Interviewer: What surface of the target does the binder cover?

Designer: A mostly helical patch, with adjoining loops, on an ArsR/SmtB family metalloregulator from Roseibium. Every structure and binding effect we discuss is computed, and none is measured.

Interviewer: The target sequence is: MCSATTEGLVPSEDERLATVYRALAHPARLAILRRLRSEPGACCGDIVKCLPLAQSTVSQHLQALKDAGLLMCQVKGRCCHYRVNEAGLQFARAASADFLDEIRIVDATGSSDKAITAVEQPPVCCPEGADP

The starting antibody Fv is: VH: EVQLQESGPSLVKPSQTLSLTCSVTGDSVRSGRRSWIRKFPGNKLEYMGYIDYNGSTFYHPSLKSRISITRDTSKNQYYLQLNSVTTEDTATYYCARHPLQYWGQGTSVTVSS VL: DIVLTQSPATLSVTPGDSVSLSCRASQSVYAVVHWYQQKSHESPRLLIKYVDFLNSGIPSRFSGSGSGTDFTLSINSVETEDFGMYFCQQRIGDLLTFGGGTKLEIK

Modelled complex:
Amino acid sequence: MCSATTEGLVPSEDERLATVYRALAHPARLAILRRLRSEPGACCGDIVKCLPLAQSTVSQHLQALKDAGLLMCQVKGRCCHYRVNEAGLQFARAASADFLDEIRIVDATGSSDKAITAVEQPPVCCPEGADP
Amino acid sequence: EVQLQESGPSLVKPSQTLSLTCSVTGDSVRSGRRSWIRKFPGNKLEYMGYIDYNGSTFYHPSLKSRISITRDTSKNQYYLQLNSVTTEDTATYYCARHPLQYWGQGTSVTVSS
Amino acid sequence: DIVLTQSPATLSVTPGDSVSLSCRASQSVYAVVHWYQQKSHESPRLLIKYVDFLNSGIPSRFSGSGSGTDFTLSINSVETEDFGMYFCQQRIGDLLTFGGGTKLEIK
Repeated sequence: MCSATTEGLVPSEDERLATVYRALAHPARLAILRRLRSEPGACCGDIVKCLPLAQSTVSQHLQALKDAGLLMCQVKGRCCHYRVNEAGLQFARAASADFLDEIRIVDATGSSDKAITAVEQPPVCCPEGADP
Repeated sequence: EVQLQESGPSLVKPSQTLSLTCSVTGDSVRSGRRSWIRKFPGNKLEYMGYIDYNGSTFYHPSLKSRISITRDTSKNQYYLQLNSVTTEDTATYYCARHPLQYWGQGTSVTVSS
Repeated sequence: DIVLTQSPATLSVTPGDSVSLSCRASQSVYAVVHWYQQKSHESPRLLIKYVDFLNSGIPSRFSGSGSGTDFTLSINSVETEDFGMYFCQQRIGDLLTFGGGTKLEIK
């Protein structure tokens, strides 16, 4: 069995994805990500000012997001300046979509086939494309 | 266990339509994104397009005017139709399921007079 | 359109050598790069997902790395079963594109 020899060096695909899900599974961490998207380079102290959380708690959230590959930081003096890690975000998006598509249960009635075919052609009800 | 197998003609004349079938076993053709890929002489791979679980299709821009991907869920099959072929369409054709872990064996198609 | 350029086109090695195969994207493709092996008379085989994830059943001598536009497939101590074609592939949106391939052959 070769599976045991590789787990200690590289996490399985499911383990890497599960790490992302665990990091995202907290409302405060979602809020932190939104804040850092709009204000990249914020320090922990800047983020604490915007959340009803202690600094040690915010620091733990930042570390969890960083460990999951969703944040990067650049140390300047005594402070990390955090920003969203775009590569980690793109991994999270693609791997999550691939996993969820793999386990999708298709409607036994076949309704998604017919519904999509019917919607594919928009009706000729658009009265002139002069809207723009 | 998921298996895909291509079938169709090995020789097609220029200007005709190439029609290939992918037969799926161990999985529903409605499950996942079903793709066609081809490998040219010289080992160049080209992603041709897909049909998705909901029947939506995507086609490579260079093929969009002459390609069609369809399916028949009652037969658990999906199809490639490529119109107006030329000798440049000579290739090995593969069906595959996204993520591209499951591939058929490939079928060699020659376009020649 | 994103172009993936693989180099070298052919790599001749002796079993036991360690090698690196290059894949360069014409623009950033982030972390959605996969690697395939195709031996003669076989279908492509998925080796590496998402730059650096080893697919199930693939020997640990294979590894991937890279970011942005530059990606590498490494084989530590090539075995005779490893000779064949190697392709990188990227996915942005609905279009998948493949690199031109590197042929790994016995010296």

HC and LC mark its heavy and light chains, each numbered sequentially. The starting design is our first incumbent, the best so far, against which a new design is compared. What happens with HC N54Y, in CDR-H2, and LC R91H, in CDR-L3?

Designer: The starting Fv has no reliable placement on the target, so neither old residue has known partners. Predicted binding is weaker. The new design cannot be placed either, leaving no contacts to explain why.

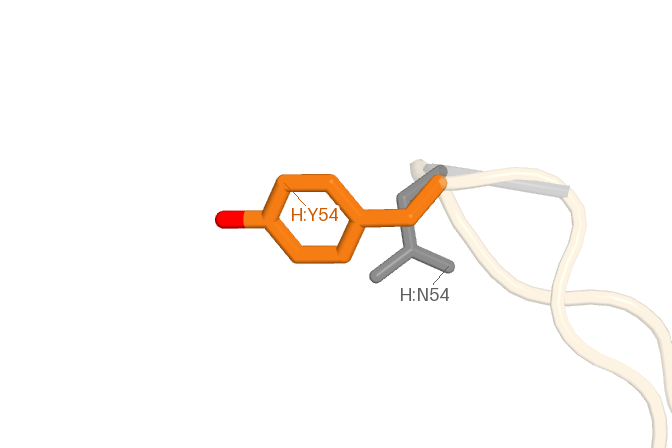
HC N54Y, with the old binder overlaid on the new pose and no target residue near enough to draw; close-ups show old side chains gray, new ones orange and target residues blue. Each close-up shows one of several predicted models, with close polar atoms joined by dashes; a bond that most other predictions lack is treated as absent in the text.

Interviewer: And HC N54W with LC R91S, at those same positions?

Designer: This is also a poorer predicted binder, with an uncertain pose. Both pairs add an aromatic ring and remove a positive charge, so I cannot separate those effects.

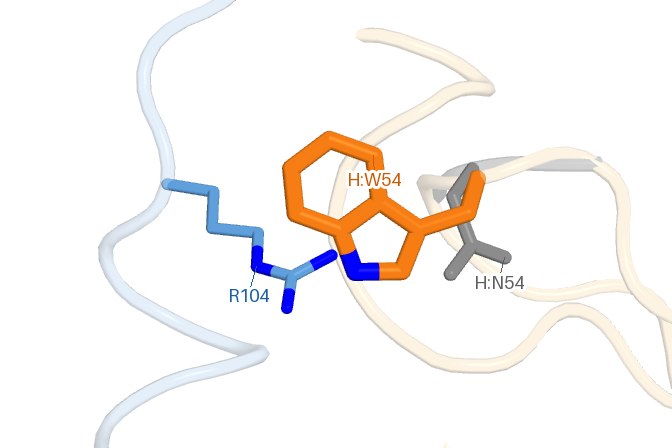
HC N54W near target R104, with the old binder overlaid on the new pose.

Interviewer: What about HC H98Y, in CDR-H3, with LC Y50M, in CDR-L2?

Designer: Neither old ring has an established contact. Predicted affinity is lower, and the placement remains too doubtful to suggest a cause.

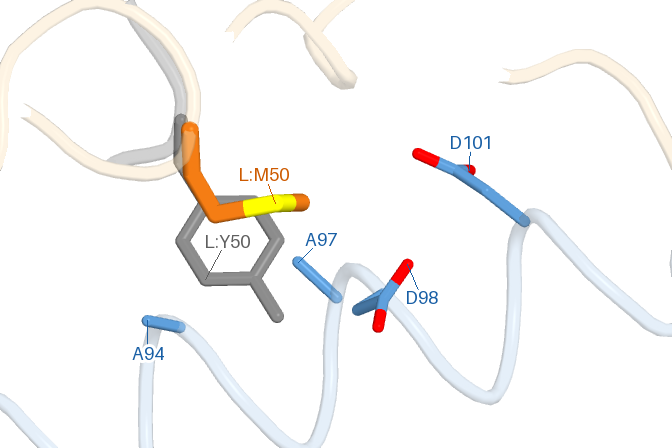
LC Y50M near target A94, A97, D98 and D101, with the old binder overlaid on the new pose.

Interviewer: How does the framework replacement LC K49H fare?

Designer: The lysine's partners are unknown in this unsettled complex. Predicted binding weakens. Histidine is shorter and mostly uncharged, but without a dependable pose I cannot say which matters.

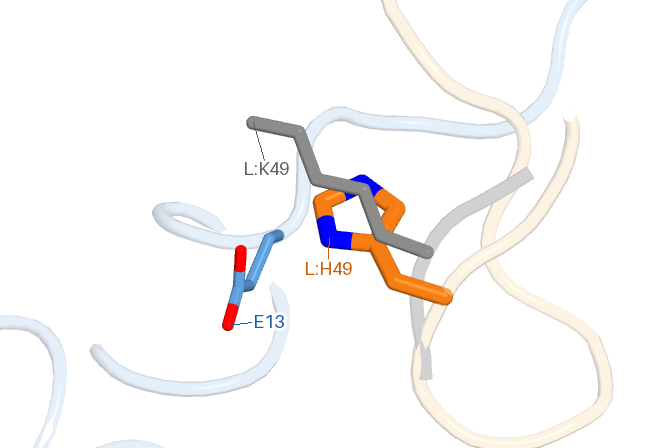
LC K49H beside target E13.

Interviewer: LC Y50F removes just a hydroxyl from a tyrosine with no assigned contacts. What follows?

Designer: The modelled interface improves, and this becomes the incumbent. A credible pose emerges, with LC F50 against target E13, F91, A94 and A95. That patch is largely nonpolar, so it probably suits a ring with no hydroxyl to bury.

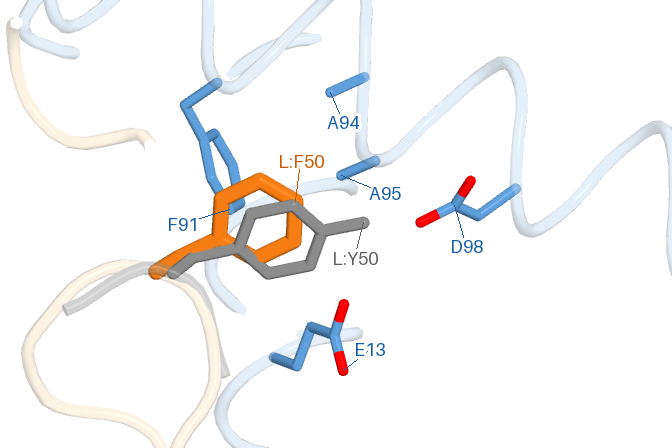
LC Y50F among target E13, F91, A94, A95 and D98.

Interviewer: Next come LC V32L, in CDR-L1, and LC N55H, in CDR-L2.

Designer: The valine rests against target Q90, while the asparagine has no lasting partner. Predicted binding is much stronger, and both replacements carry forward. The pose shifts, with LC L32 still against Q90 and LC H55 making no steady contact. The longer leucine may fill the space better, but neither replacement can be credited alone.

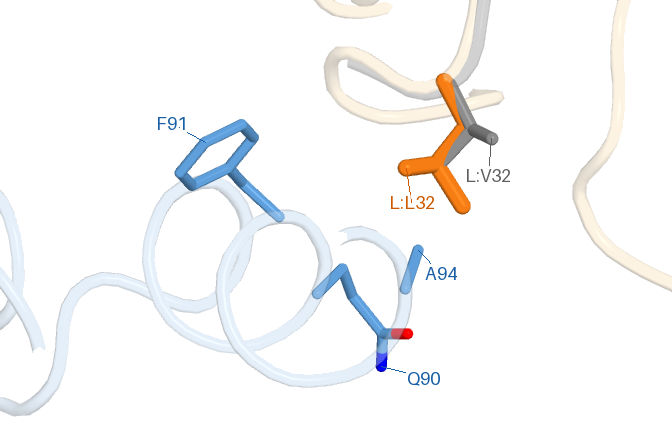
LC V32L near target Q90, F91 and A94, with the old binder overlaid on the new pose.

Interviewer: What do LC Y30T and LC F50V do together?

Designer: The tyrosine, in CDR-L1, covers target E86, A87 and Q90, and the phenylalanine occupies the patch around F91. The modelled interface deteriorates sharply, and the pose becomes unreliable. Small branched side chains probably cannot cover what the rings did.

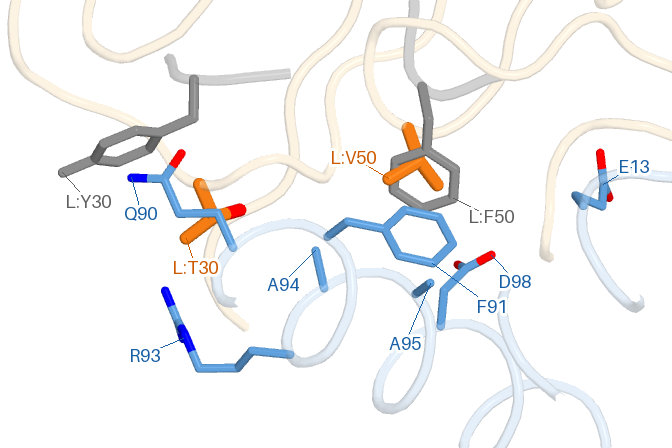
LC F50V and LC Y30T with target E13, Q90, F91, R93, A94, A95 and D98.

Interviewer: And LC K49Y?

Designer: In the incumbent, that lysine forms a salt bridge with target E13. Predicted affinity is lower. The tyrosine touches E13 and hydrogen-bonds to it in a shifted pose, but a neutral hydroxyl apparently does not make up for the charge pair.

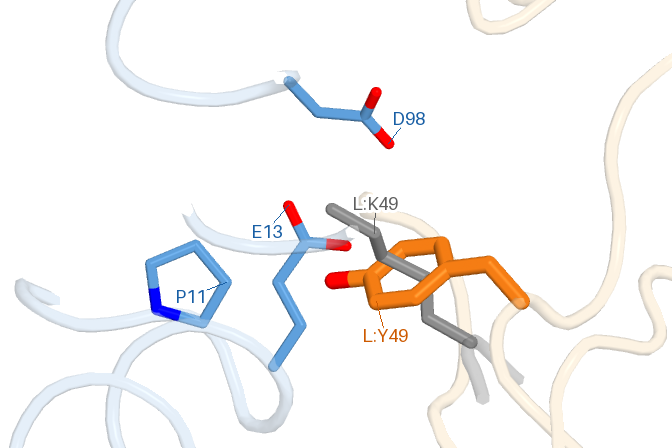
LC K49Y with target P11, E13 and D98.

Interviewer: Suppose HC Y53H, in CDR-H2, comes with LC F50Y.

Designer: HC Y53 leans on target R104, and LC F50 meets E13, F91, A94 and A95. The result is a poorer predicted binder. The pose moves, and the histidine keeps R104 and adds a hydrogen bond to it. LC Y50 hydrogen-bonds to target D98 and retains F91 and A95, but loses E13 and A94. That lost packing may outweigh the new bonds.

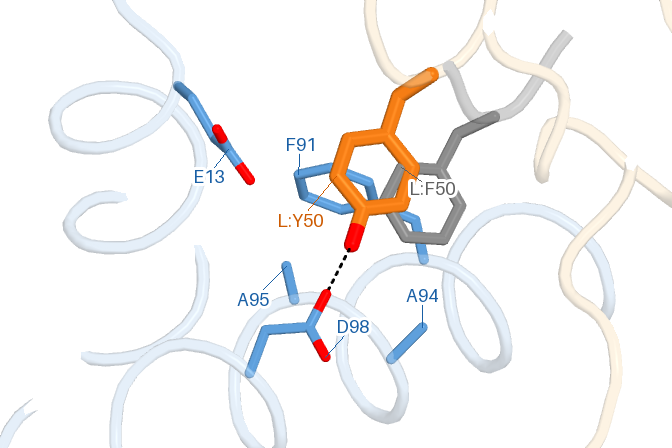
LC F50Y among target E13, F91, A94, A95 and D98.

Interviewer: How about HC G32I, in CDR-H1, with LC D52E, in CDR-L2?

Designer: The glycine has no stable contact, and the aspartate forms a salt bridge with target R16. Predicted binding is stronger, making this the incumbent. LC E52 keeps the bridge, HC I32 lies against target D101, and the backbone of HC S31 gains a hydrogen bond to R104. Added heavy-chain contact is a plausible cause, though the glutamate's longer reach could also help.

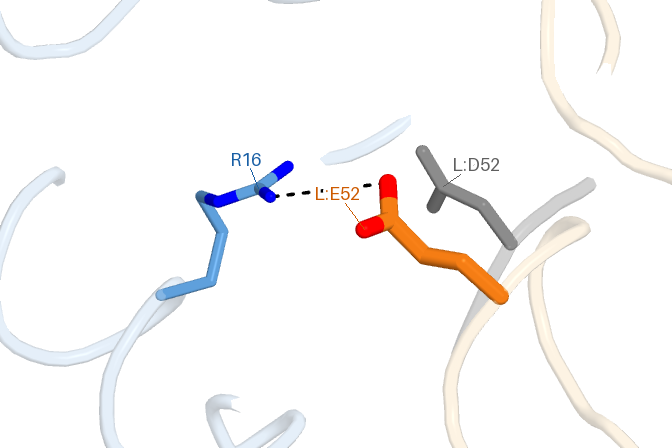
LC D52E beside target R16.

Interviewer: What comes of LC F53N plus LC R91N?

Designer: The phenylalanine, in CDR-L2, spans target P11, S12, E13, R16 and F91, while the arginine makes a salt bridge with target D98. Predicted affinity falls steeply. LC N53 hydrogen-bonds to R16 and the P11 backbone but no longer reaches F91, and LC N91 finds no steady partner. Neighboring light-chain residues gain contacts with E13 and R16, yet these seemingly cannot offset losing both the ring and the bridge.

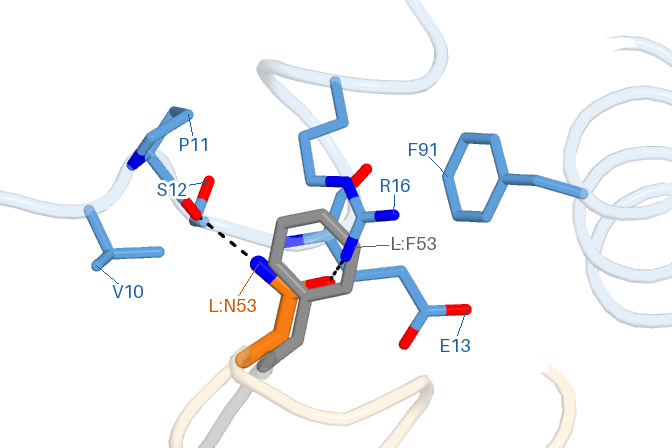
LC F53N with target V10, P11, S12, E13, R16 and F91.

Interviewer: What does HC Y53H do alone?

Designer: The tyrosine still sits against target R104. Predicted binding is essentially unchanged, so the incumbent stays. Histidine keeps that contact, although HC R30 loses target V106. Either ring seems adequate, which points to LC F50Y as the likelier liability in the earlier pair, though the background differs.

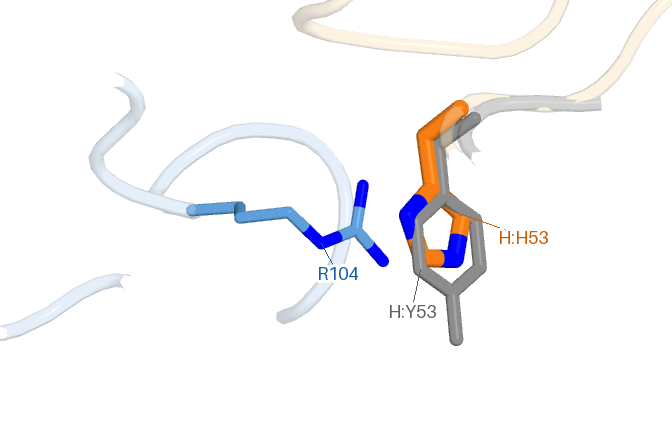
HC Y53H beside target R104.

Interviewer: Now take HC R30K, in CDR-H1, with LC F53Y.

Designer: The arginine touches target V106, and the phenylalanine spans P11, S12, E13, R16 and F91. Predicted affinity holds about level, and neither replacement is kept. Both new residues retain those partners, presumably because their shapes are similar. The salt bridge from LC E52 to target R16 disappears with no evident net cost.

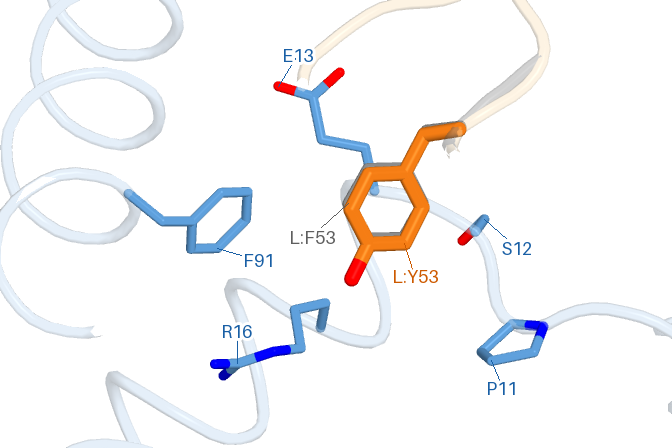
LC F53Y with target P11, S12, E13, R16 and F91.

Interviewer: And HC Q101N, in CDR-H3?

Designer: That glutamine has no persistent contact with the target. The modelled interface is neither better nor worse, and the incumbent stands. Asparagine makes no contact either, so shortening this side chain probably matters little.

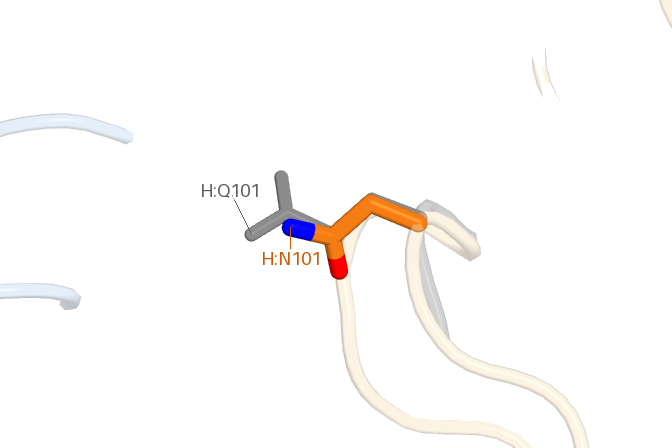
HC Q101N, with no target residue near enough to draw.

Interviewer: What about HC I32V together with HC P99V, in CDR-H3?

Designer: The isoleucine contacts target D101, and the proline contacts target D98. This is a comparable predicted binder, and it is not adopted. HC V32 only grazes D101, E102 and R104, while HC V99 keeps D98. HC H98 switches its hydrogen bond to the backbone of target D98 and settles against that residue and E102, perhaps compensating.

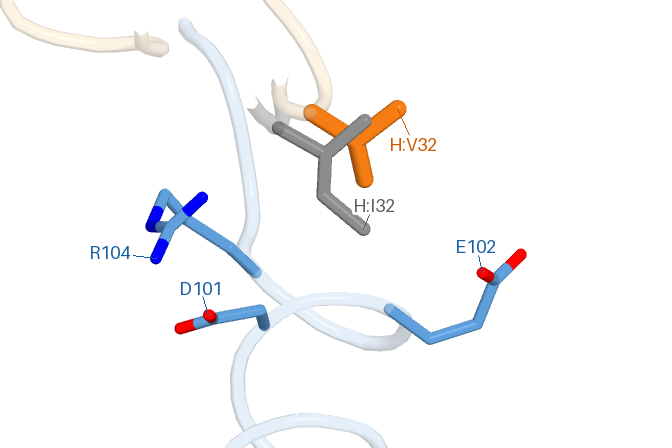
HC I32V near target D101, E102 and R104.

Interviewer: How do HC Y53K and LC L32Y fare?

Designer: The tyrosine lies against target R104, and the leucine against Q90. Predicted binding is far weaker, and no trustworthy pose remains. Lysine could repel the arginine, and a bulky tyrosine could crowd Q90; either might be responsible.

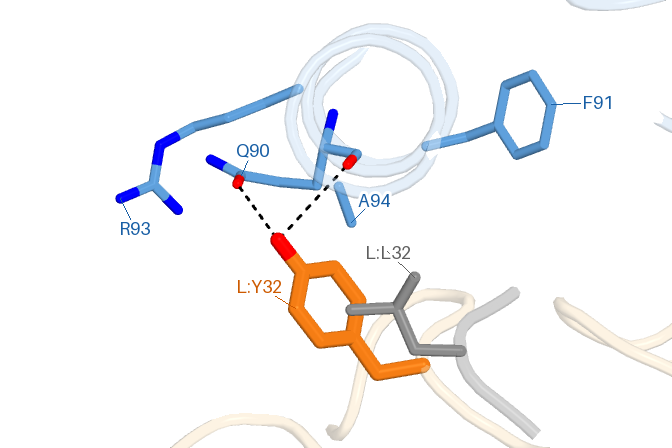
LC L32Y with target Q90, F91, R93 and A94.

Interviewer: And HC H98N with LC F50P?

Designer: The histidine hydrogen-bonds to target D98, and the phenylalanine covers E13, F91, A94 and A95. The modelled interface deteriorates markedly. HC N98 has no steady partner, LC P50 merely brushes F91, and LC E52 loses its bridge to R16, although HC I32 gains target E102. Proline probably leaves the nonpolar patch uncovered and may distort the loop, but the lost hydrogen bond could contribute too.

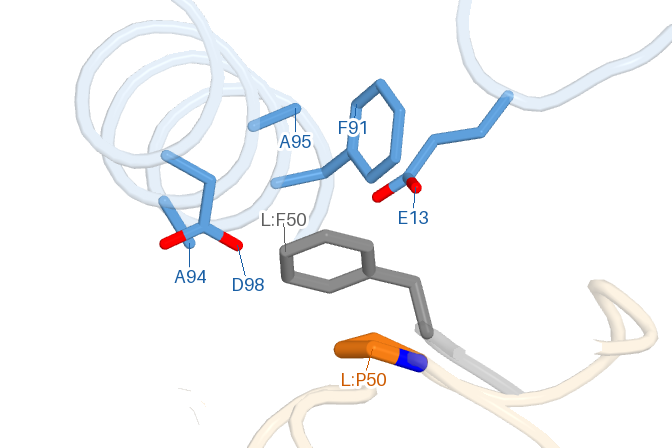
LC F50P among target E13, F91, A94, A95 and D98.

Interviewer: Which design is best overall?

Designer: The one carrying HC G32I with LC V32L, Y50F, D52E and N55H. It has a confidently modelled interface and is a far better predicted binder than the start.

Its sequence is: VH: EVQLQESGPSLVKPSQTLSLTCSVTGDSVRSIRRSWIRKFPGNKLEYMGYIDYNGSTFYHPSLKSRISITRDTSKNQYYLQLNSVTTEDTATYYCARHPLQYWGQGTSVTVSS VL: DIVLTQSPATLSVTPGDSVSLSCRASQSVYALVHWYQQKSHESPRLLIKFVEFLHSGIPSRFSGSGSGTDFTLSINSVETEDFGMYFCQQRIGDLLTFGGGTKLEIK

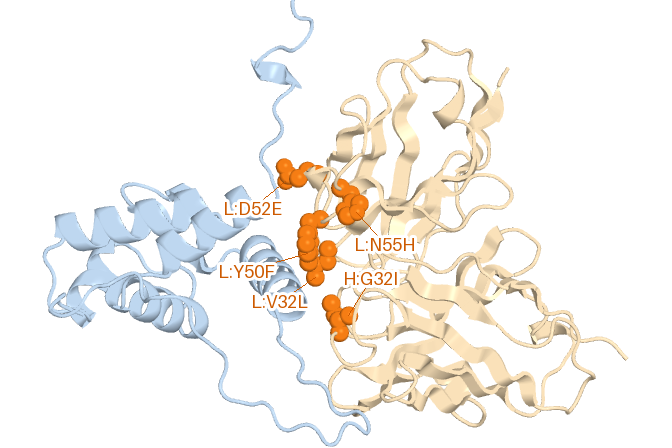
The whole final complex, with the target pale blue, the binder pale orange and side chains that differ from the start as orange spheres.

Interviewer: So what does this target want from a binder?

Designer: The predictions favor aromatic cover from the light chain. The clearest case is LC F50 over target F91, A94 and A95. Beside it, they favor phenylalanine or tyrosine at LC 53, across P11 and its neighbors, with LC Y30 and LC L32 around Q90.

Complementary charges surround that patch. LC K49 pairs with target E13 and LC R91 with target D98, while the bridge from LC E52 to R16 looks more dispensable. On the heavy chain, the favored arrangement has H98 hydrogen-bonding to target D98, an aliphatic residue at 32 near target D101, and tyrosine or histidine at 53 against target R104.

The predictions argue against a hydroxyl or a small side chain at LC 50, losing the charge at LC 49, and trading broad packing for extra hydrogen bonds. Shrinking LC 30 or 53, enlarging LC 32 to tyrosine, neutralizing LC 91 and putting lysine at HC 53 also look unfavorable, though that evidence comes only from paired replacements.